User: The target is DNA-directed RNA polymerases I and III subunit RPAC2, from Endopterygota.

Target sequence: MGALTELAGDEKNGDGSRTFVFNNEGHTLGNALKTIIARYPEVDFCGYTIPHPTEQKLHFRIQSHRERAIDLLKRGLEDLEALCDHTMNTFETEMNSFNATAVGSN

Starting binder: MSLKEFVRENFNRLLEVVKSEGDEELKDIYEFVFRKLAKEYAKAFIKYGGDPEEAKELEEEAIESIEKYINQ

This is the structural model for those sequences.
Amino acid sequence: MGALTELAGDEKNGDGSRTFVFNNEGHTLGNALKTIIARYPEVDFCGYTIPHPTEQKLHFRIQSHRERAIDLLKRGLEDLEALCDHTMNTFETEMNSFNATAVGSN
Amino acid sequence: MSLKEFVRENFNRLLEVVKSEGDEELKDIYEFVFRKLAKEYAKAFIKYGGDPEEAKELEEEAIESIEKYINQ
């Protein structure tokens, strides 16, 4: 089950509007994810709160008129992860080249 | 150039691109990405034979640089 759940009772408003709970996450993820998801054309509202800062829980709300909120959340997380993964792949390629050159440059 | 210097310079080069060419409206995304990269770069440094104490120093330096960017 991982660190992500949905708030109970939300299903009455259709699956385009949901609040998700992330455990052990805070403003850094909340701000980034809000910024990326809020720019999707299908999204009417996206925001987050941290109701009890000492509990390290992030309540993340998506409201959409055309798509399931869970699909928009998944897309946002995938997009954010892809930015990190692409950069890391480039870095490791450069690291491998550096090691090959450094062995020869002693 | 040492491995430590290579990692530090690579990270700083990326951050400078964002400072000079980045979209201010995406600053929160950049912060998240760079904080994650700071950790992953330190892990990679160790993977390629770097000293763990130096990896900690590299991560701390990167976080400090990110915070300077965020607060300007």

All structures and outcomes here are computed predictions, not measurements. What does Glu31→Met + Phe32→Ile do to the binder?

Reply: It is predicted to diminish binding, so the starting binder remains the working design. Met31 rests against target Thr28, which Glu31 only grazes. Ile32 keeps the phenylalanine's contacts with target Thr28, Leu29 and Leu80 but loses Ala32. A smaller side chain may fill this mostly nonpolar patch less well, though neither substitution is tested alone.

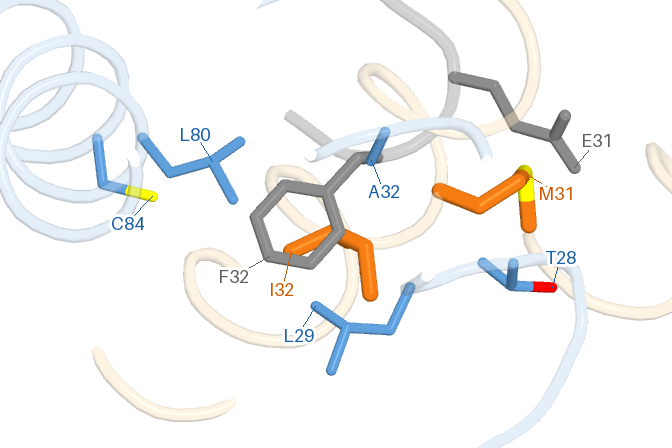
Phe32→Ile + Glu31→Met near target Thr28, Leu29, Ala32 and Leu80, with old side chains gray, new ones orange and target residues blue. Throughout, dashed lines are the polar contacts of just the one model drawn; only those that persist from model to model count as bonds in the text.

User: What about Leu3→Phe + Arg13→Lys + Asp28→Arg?

Reply: This variant is expected to be a much weaker binder and is dropped. In the working design, Leu3 touches target Met95 and Phe98, Arg13 forms a salt bridge with target Glu94, and Asp28 meets target Asn31. The variant cannot be placed reliably, leaving the cause unclear.

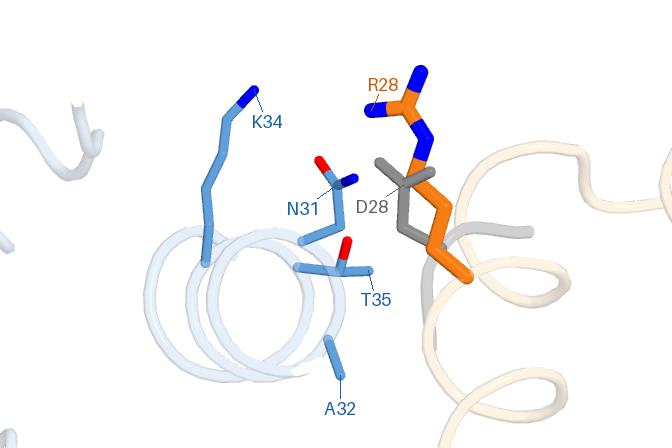
Asp28→Arg beside target Asn31, Lys34 and Thr35.

User: And Leu26→Glu + Glu40→Leu + Ala44→Ser?

Reply: The predicted effect is positive, and all three enter the working design. In the binder's loop, Glu26 keeps leucine's contact with target Arg39 and adds a salt bridge. On the second helix, Leu40 replaces a charge against target Met88 with a nonpolar surface. Ser44 touches target Phe91, as alanine does, and adds a hydrogen bond to target Glu92. Each suits its neighbors chemically, so any could contribute.

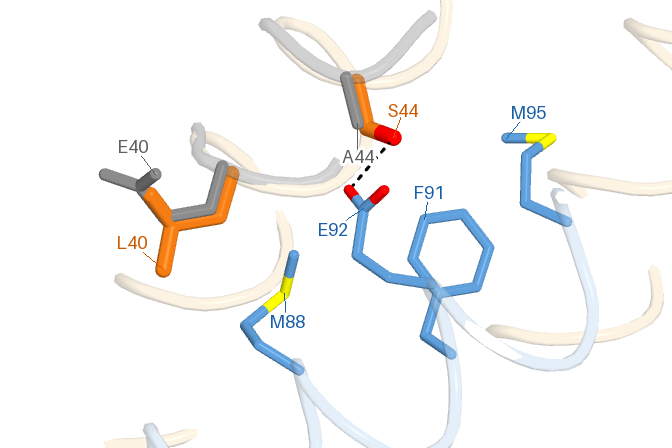
Ala44→Ser + Glu40→Leu with target Met88, Phe91 and Glu92.

User: How does Glu31→Leu + Tyr41→Trp fare?

Reply: It is predicted to diminish binding sharply and is set aside. Glu31 hardly reaches target Thr28, whereas Tyr41 lies against target Met88 and Phe91. Tryptophan may be too bulky there, but no dependable arrangement of the complex emerges to confirm that.

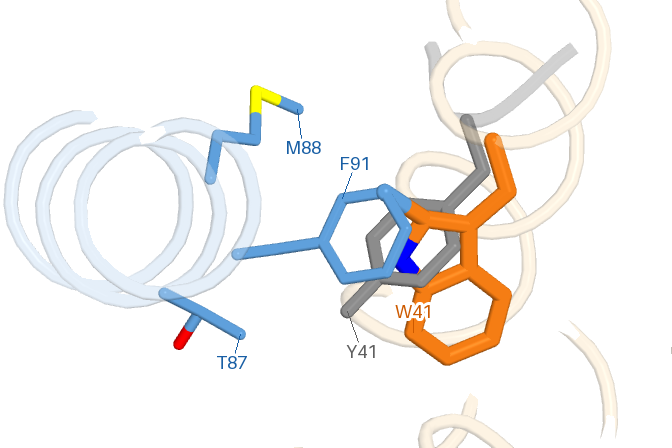
Tyr41→Trp near target Thr87, Met88 and Phe91.

User: What happens with Tyr41→Phe + Tyr48→Arg?

Reply: The predicted effect is strongly negative, so neither is kept. Phe41 still meets target Met88 and Phe91. Arg48 preserves tyrosine's contact with target Met95 and hydrogen bond to Asn96, and forms a salt bridge with target Glu92. However, binder Lys47 loses its own bridge to that glutamate, so the new pairing may merely replace an old one. Binder Met1 also leaves target Phe98.

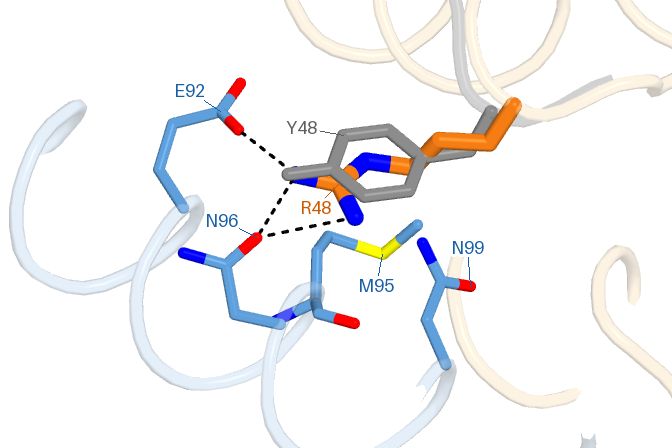
Tyr48→Arg among target Glu92, Met95, Asn96 and Asn99.

User: What about Lys36→Arg + Leu37→Val?

Reply: This pair is predicted to boost binding and joins the working design. Both second-helix positions keep their target partners: Cys84 for Arg36, and Thr87 and Met88 for Val37. Binder Phe32 gains target Cys84, while binder Val7 loses target Phe91 and Met95. The smaller valine might let the helix settle differently, but the contacts offer no clear explanation.

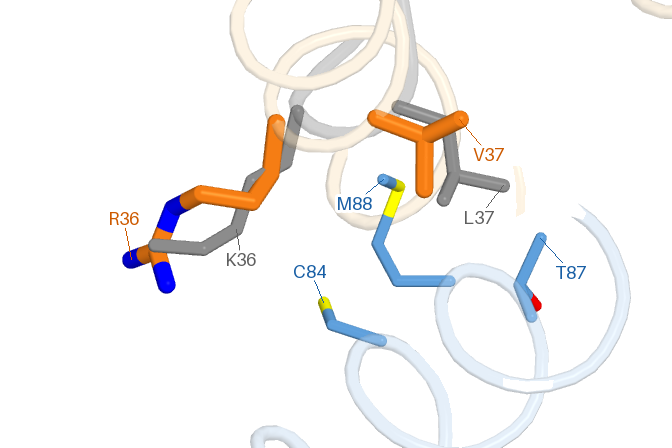
Leu37→Val + Lys36→Arg facing target Cys84, Thr87 and Met88.

User: And Met1→Gln + Asp28→Leu?

Reply: A weaker binder is expected, and the working design stands. Gln1 retains the contact with target Phe98, and Leu28 the one with target Asn31, whose polar amide may suit leucine less well. Around target Arg39, binder Glu26 loses its packing while binder Glu25 gains a salt bridge.

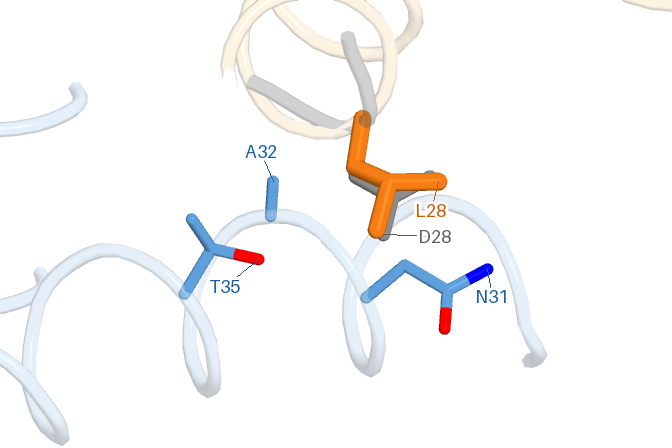
Asp28→Leu beside target Asn31, Ala32 and Thr35.

User: What does Met1→Gln + Gly22→Ala + Tyr41→Phe do?

Reply: It is predicted to diminish binding greatly and is discarded. Gln1 only brushes target Phe98, where methionine rests, and loop position 22 has no lasting target contact either way. Phe41 keeps tyrosine's partners, but binder Asn10 loses its hydrogen bond to target Glu94 and binder Leu14 leaves target Thr87, suggesting a shifted first helix.

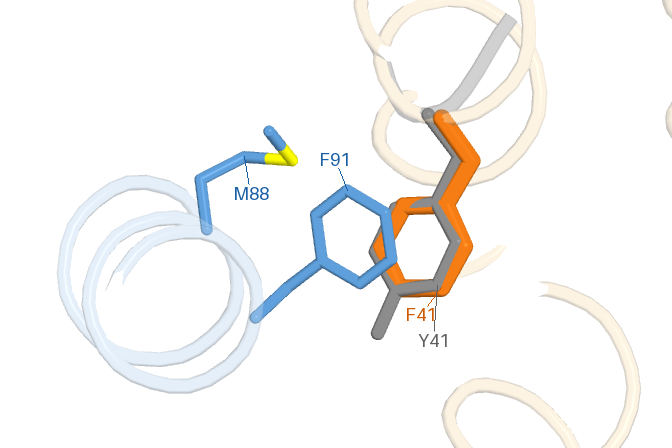
Tyr41→Phe against target Met88 and Phe91.

User: How about Lys4→Leu + Tyr41→Phe?

Reply: The predicted effect is strongly negative, and the pair is dropped. Neither residue at position 4, on the first helix, steadily touches the target, and Phe41 still meets target Met88 and Phe91. Losing the tyrosine hydroxyl may matter in this setting, but the contacts do not show why.

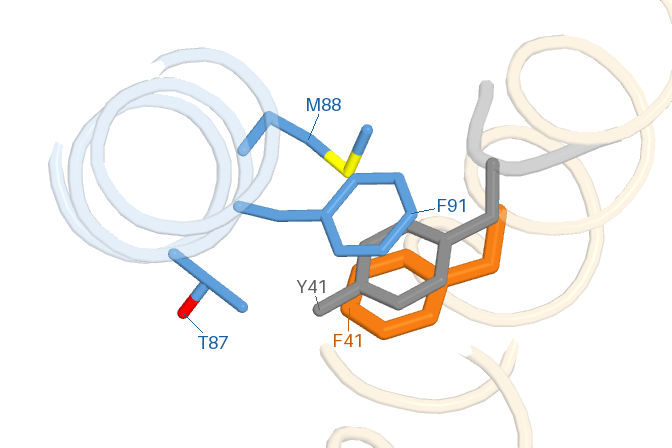
Tyr41→Phe with target Thr87, Met88 and Phe91.

User: And Leu14→Met + Glu31→Asp + Tyr41→Phe?

Reply: This is expected to be a far weaker binder, so nothing carries forward. Contacts at the substituted positions persist: Met14 meets target Thr87, Asp31 grazes target Thr28, and Phe41 keeps its partners. Binder Tyr48 loses a hydrogen bond to target Glu92, a possible indirect cost.

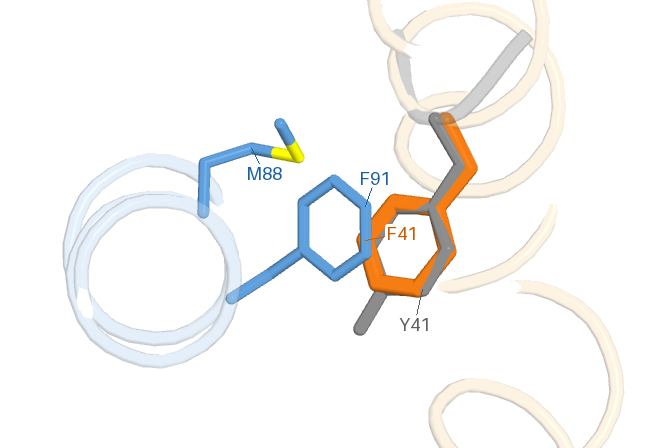
Tyr41→Phe next to target Met88 and Phe91.

User: What happens with Phe6→Asp + Glu26→Thr + Tyr41→Ala?

Reply: Predicted binding is essentially unchanged, and the working design stays. Of Phe6's target partners, Glu94, Met95 and Phe98, Asp6 keeps only the last. Thr26 gives up the salt bridge to target Arg39, and Ala41 loses target Met88. New contacts from binder Val7, Asn10 and Leu14 may compensate, perhaps as the first helix uses the room left by the rings.

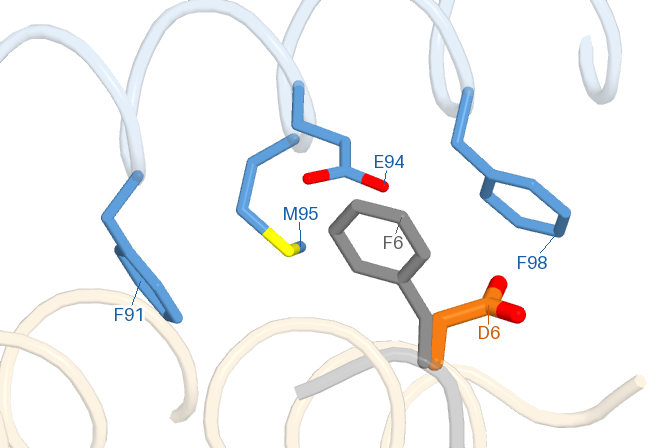
Phe6→Asp near target Glu94, Met95 and Phe98.

User: What about Glu26→Pro + Ile29→Lys + Phe32→Val?

Reply: These are predicted to diminish binding severely, and none is kept. The variant has no trustworthy placement, so the reasons are inferred. Proline cannot form the salt bridge to target Arg39, lysine brings a charge where Ile29 meets target Thr35 and Ile36, and valine offers much less surface than the Phe32 ring.

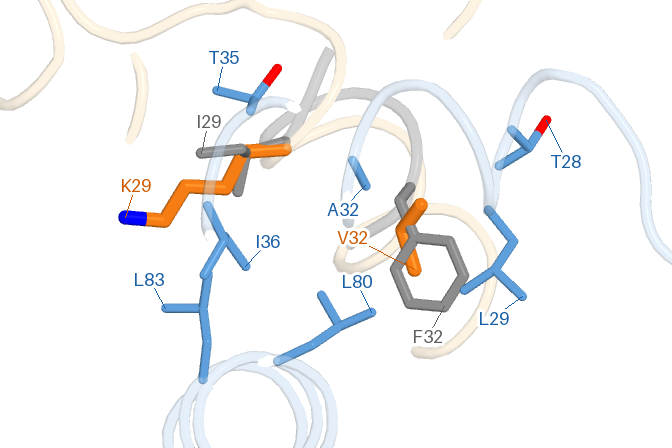
Phe32→Val + Ile29→Lys among target Leu29, Ala32, Thr35, Ile36 and Leu80.

User: How does Met1→Tyr + Leu3→Met + Asp28→Tyr fare?

Reply: A much weaker binder is expected, so it is set aside. The target partners stay the same: Phe98 for Tyr1, Met95 and Phe98 for Met3, and Asn31 for Tyr28. Binder Glu26 loses its packing against target Arg39, but that hardly explains so large a decline.

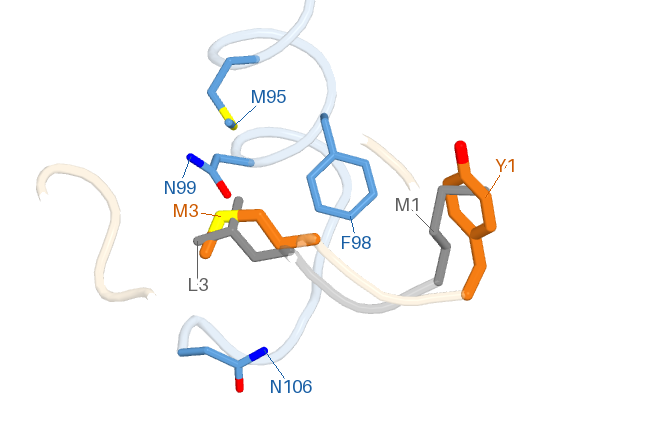
Leu3→Met + Met1→Tyr near target Met95 and Phe98.

User: And Asp28→His + Phe32→Val + Val33→Ile?

Reply: The predicted effect is strongly negative, and the working design stands. Its Asp28 touches target Asn31, its Phe32 spans target Thr28, Leu29, Ala32, Leu80 and Cys84, and its Val33 meets target Leu83 and Cys84. The variant's position is uncertain, but removing that ring is a plausible cause, since every variant lacking it fares worse.

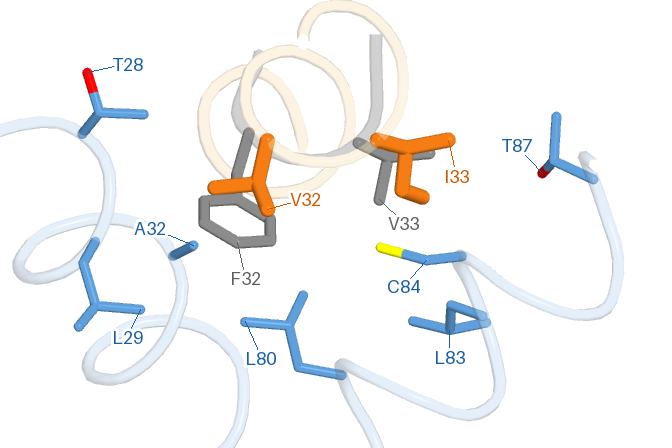
Phe32→Val + Val33→Ile facing target Leu29, Leu80, Leu83 and Cys84.

User: What does Glu26→Val + Val33→Ala + Ser44→Leu do?

Reply: It is predicted to diminish binding markedly and is dropped. Val26 cannot pair with the charge of target Arg39, Ala33 offers less surface to target Leu83 and Cys84, and Leu44 lacks the hydroxyl that bonds to target Glu92. Without a reliable model of the complex, these remain possible causes.

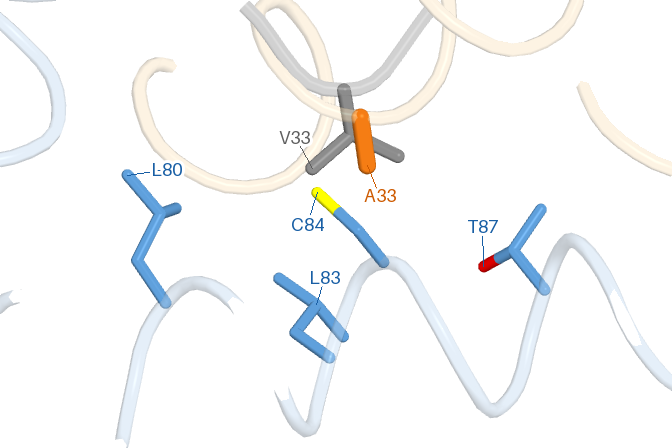
Val33→Ala beside target Leu83 and Cys84.

User: How about Asp28→Leu + Tyr41→Phe?

Reply: This variant is expected to be a far weaker binder and is not adopted. Both positions keep their partners. Elsewhere, binder Met1 and Leu14 lose target Phe98 and Thr87, respectively, and binder Asn10 loses its hydrogen bond to target Glu94. Those losses may outweigh the contacts that binder Val7 regains.

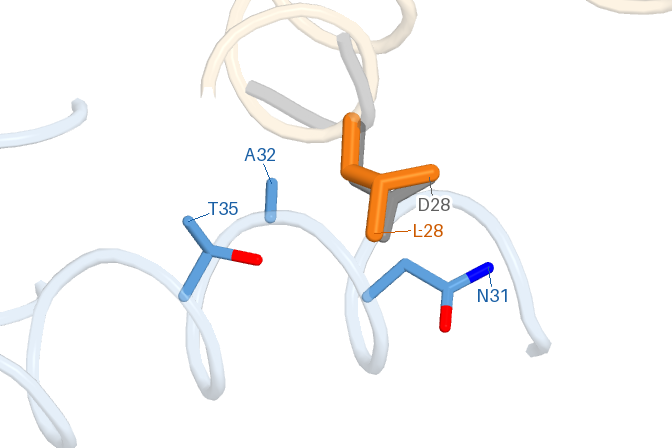
Asp28→Leu with target Asn31, Ala32 and Thr35.

User: What happens with Glu26→His + Asp28→Thr + Tyr41→Leu?

Reply: A large negative effect is predicted, so none is retained. His26 loses hold of target Arg39, Thr28 still touches target Asn31, and Leu41 keeps target Phe91 but not Met88. The lost salt bridge and packing may contribute, though the Thr26 and Ala41 variant tolerates similar losses.

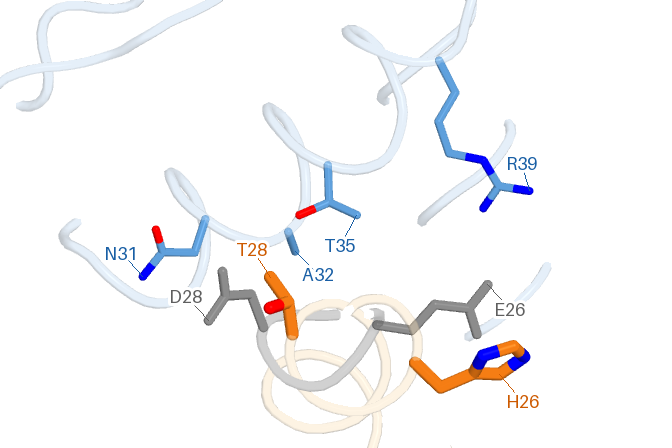
Asp28→Thr + Glu26→His near target Asn31, Thr35 and Arg39.

User: And Leu40→Glu + Tyr41→Phe + Tyr48→Arg?

Reply: The predicted effect is about neutral, and the working design stays. Glu40 still touches target Met88, while Phe41 keeps only target Phe91. Arg48 trades tyrosine's hydrogen bond to target Glu92 for a salt bridge, keeps target Asn96, loses target Asn99 and adds a hydrogen bond to the backbone of target Met95. These polar contacts may offset losses, so Phe41 does not always bring a predicted decline.

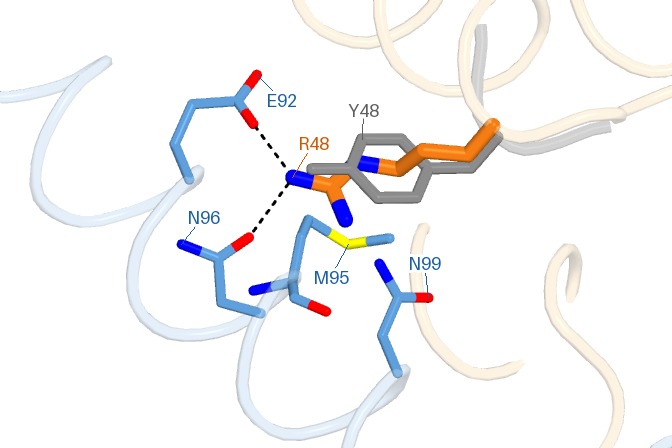
Tyr48→Arg beside target Glu92, Met95 and Asn96.

User: Which design is best overall, and what does this target want?

Reply: The best carries Leu26→Glu + Lys36→Arg + Leu37→Val + Glu40→Leu + Ala44→Ser. It has a confidently modelled interface and is expected to be a much stronger binder than the starting design.

Its sequence: MSLKEFVRENFNRLLEVVKSEGDEEEKDIYEFVFRRVAKLYAKSFIKYGGDPEEAKELEEEAIESIEKYINQ

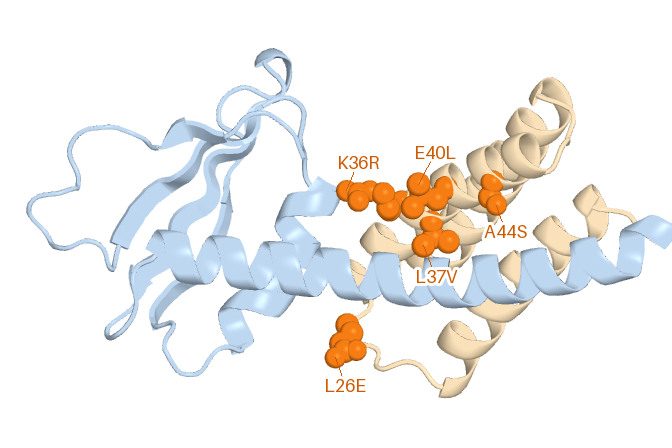
The whole final complex, with the target pale blue, the binder pale orange and side chains that differ from the start as orange spheres.

The predictions favor a largely nonpolar face on the binder's second helix: Ile29 against target Thr35 and Ile36, an aromatic Phe32 between target Leu29 and Leu80, Val33 against target Leu83, and Val37, Leu40 and Tyr41 around target Met88. Arg36 lies alongside, on target Cys84. Binder Met1, Leu3 and Phe6 cover the target's Met95 and Phe98 patch, although one variant sheds much of this cover without a net predicted cost.

Around that face, they favor matched polar groups: an acidic Glu26 for target Arg39, a small hydroxyl-bearing Ser44 for target Glu92, Tyr48 for target Glu92 and Asn96, and Asn10 and Arg13 for target Glu94.

They disfavor variants that shrink binder Phe32, put a charge at binder position 29 or replace binder Asp28, and most that replace binder Tyr41, even with phenylalanine. Because every variant combines substitutions, these preferences are inferred from groups and may depend on the surrounding sequence.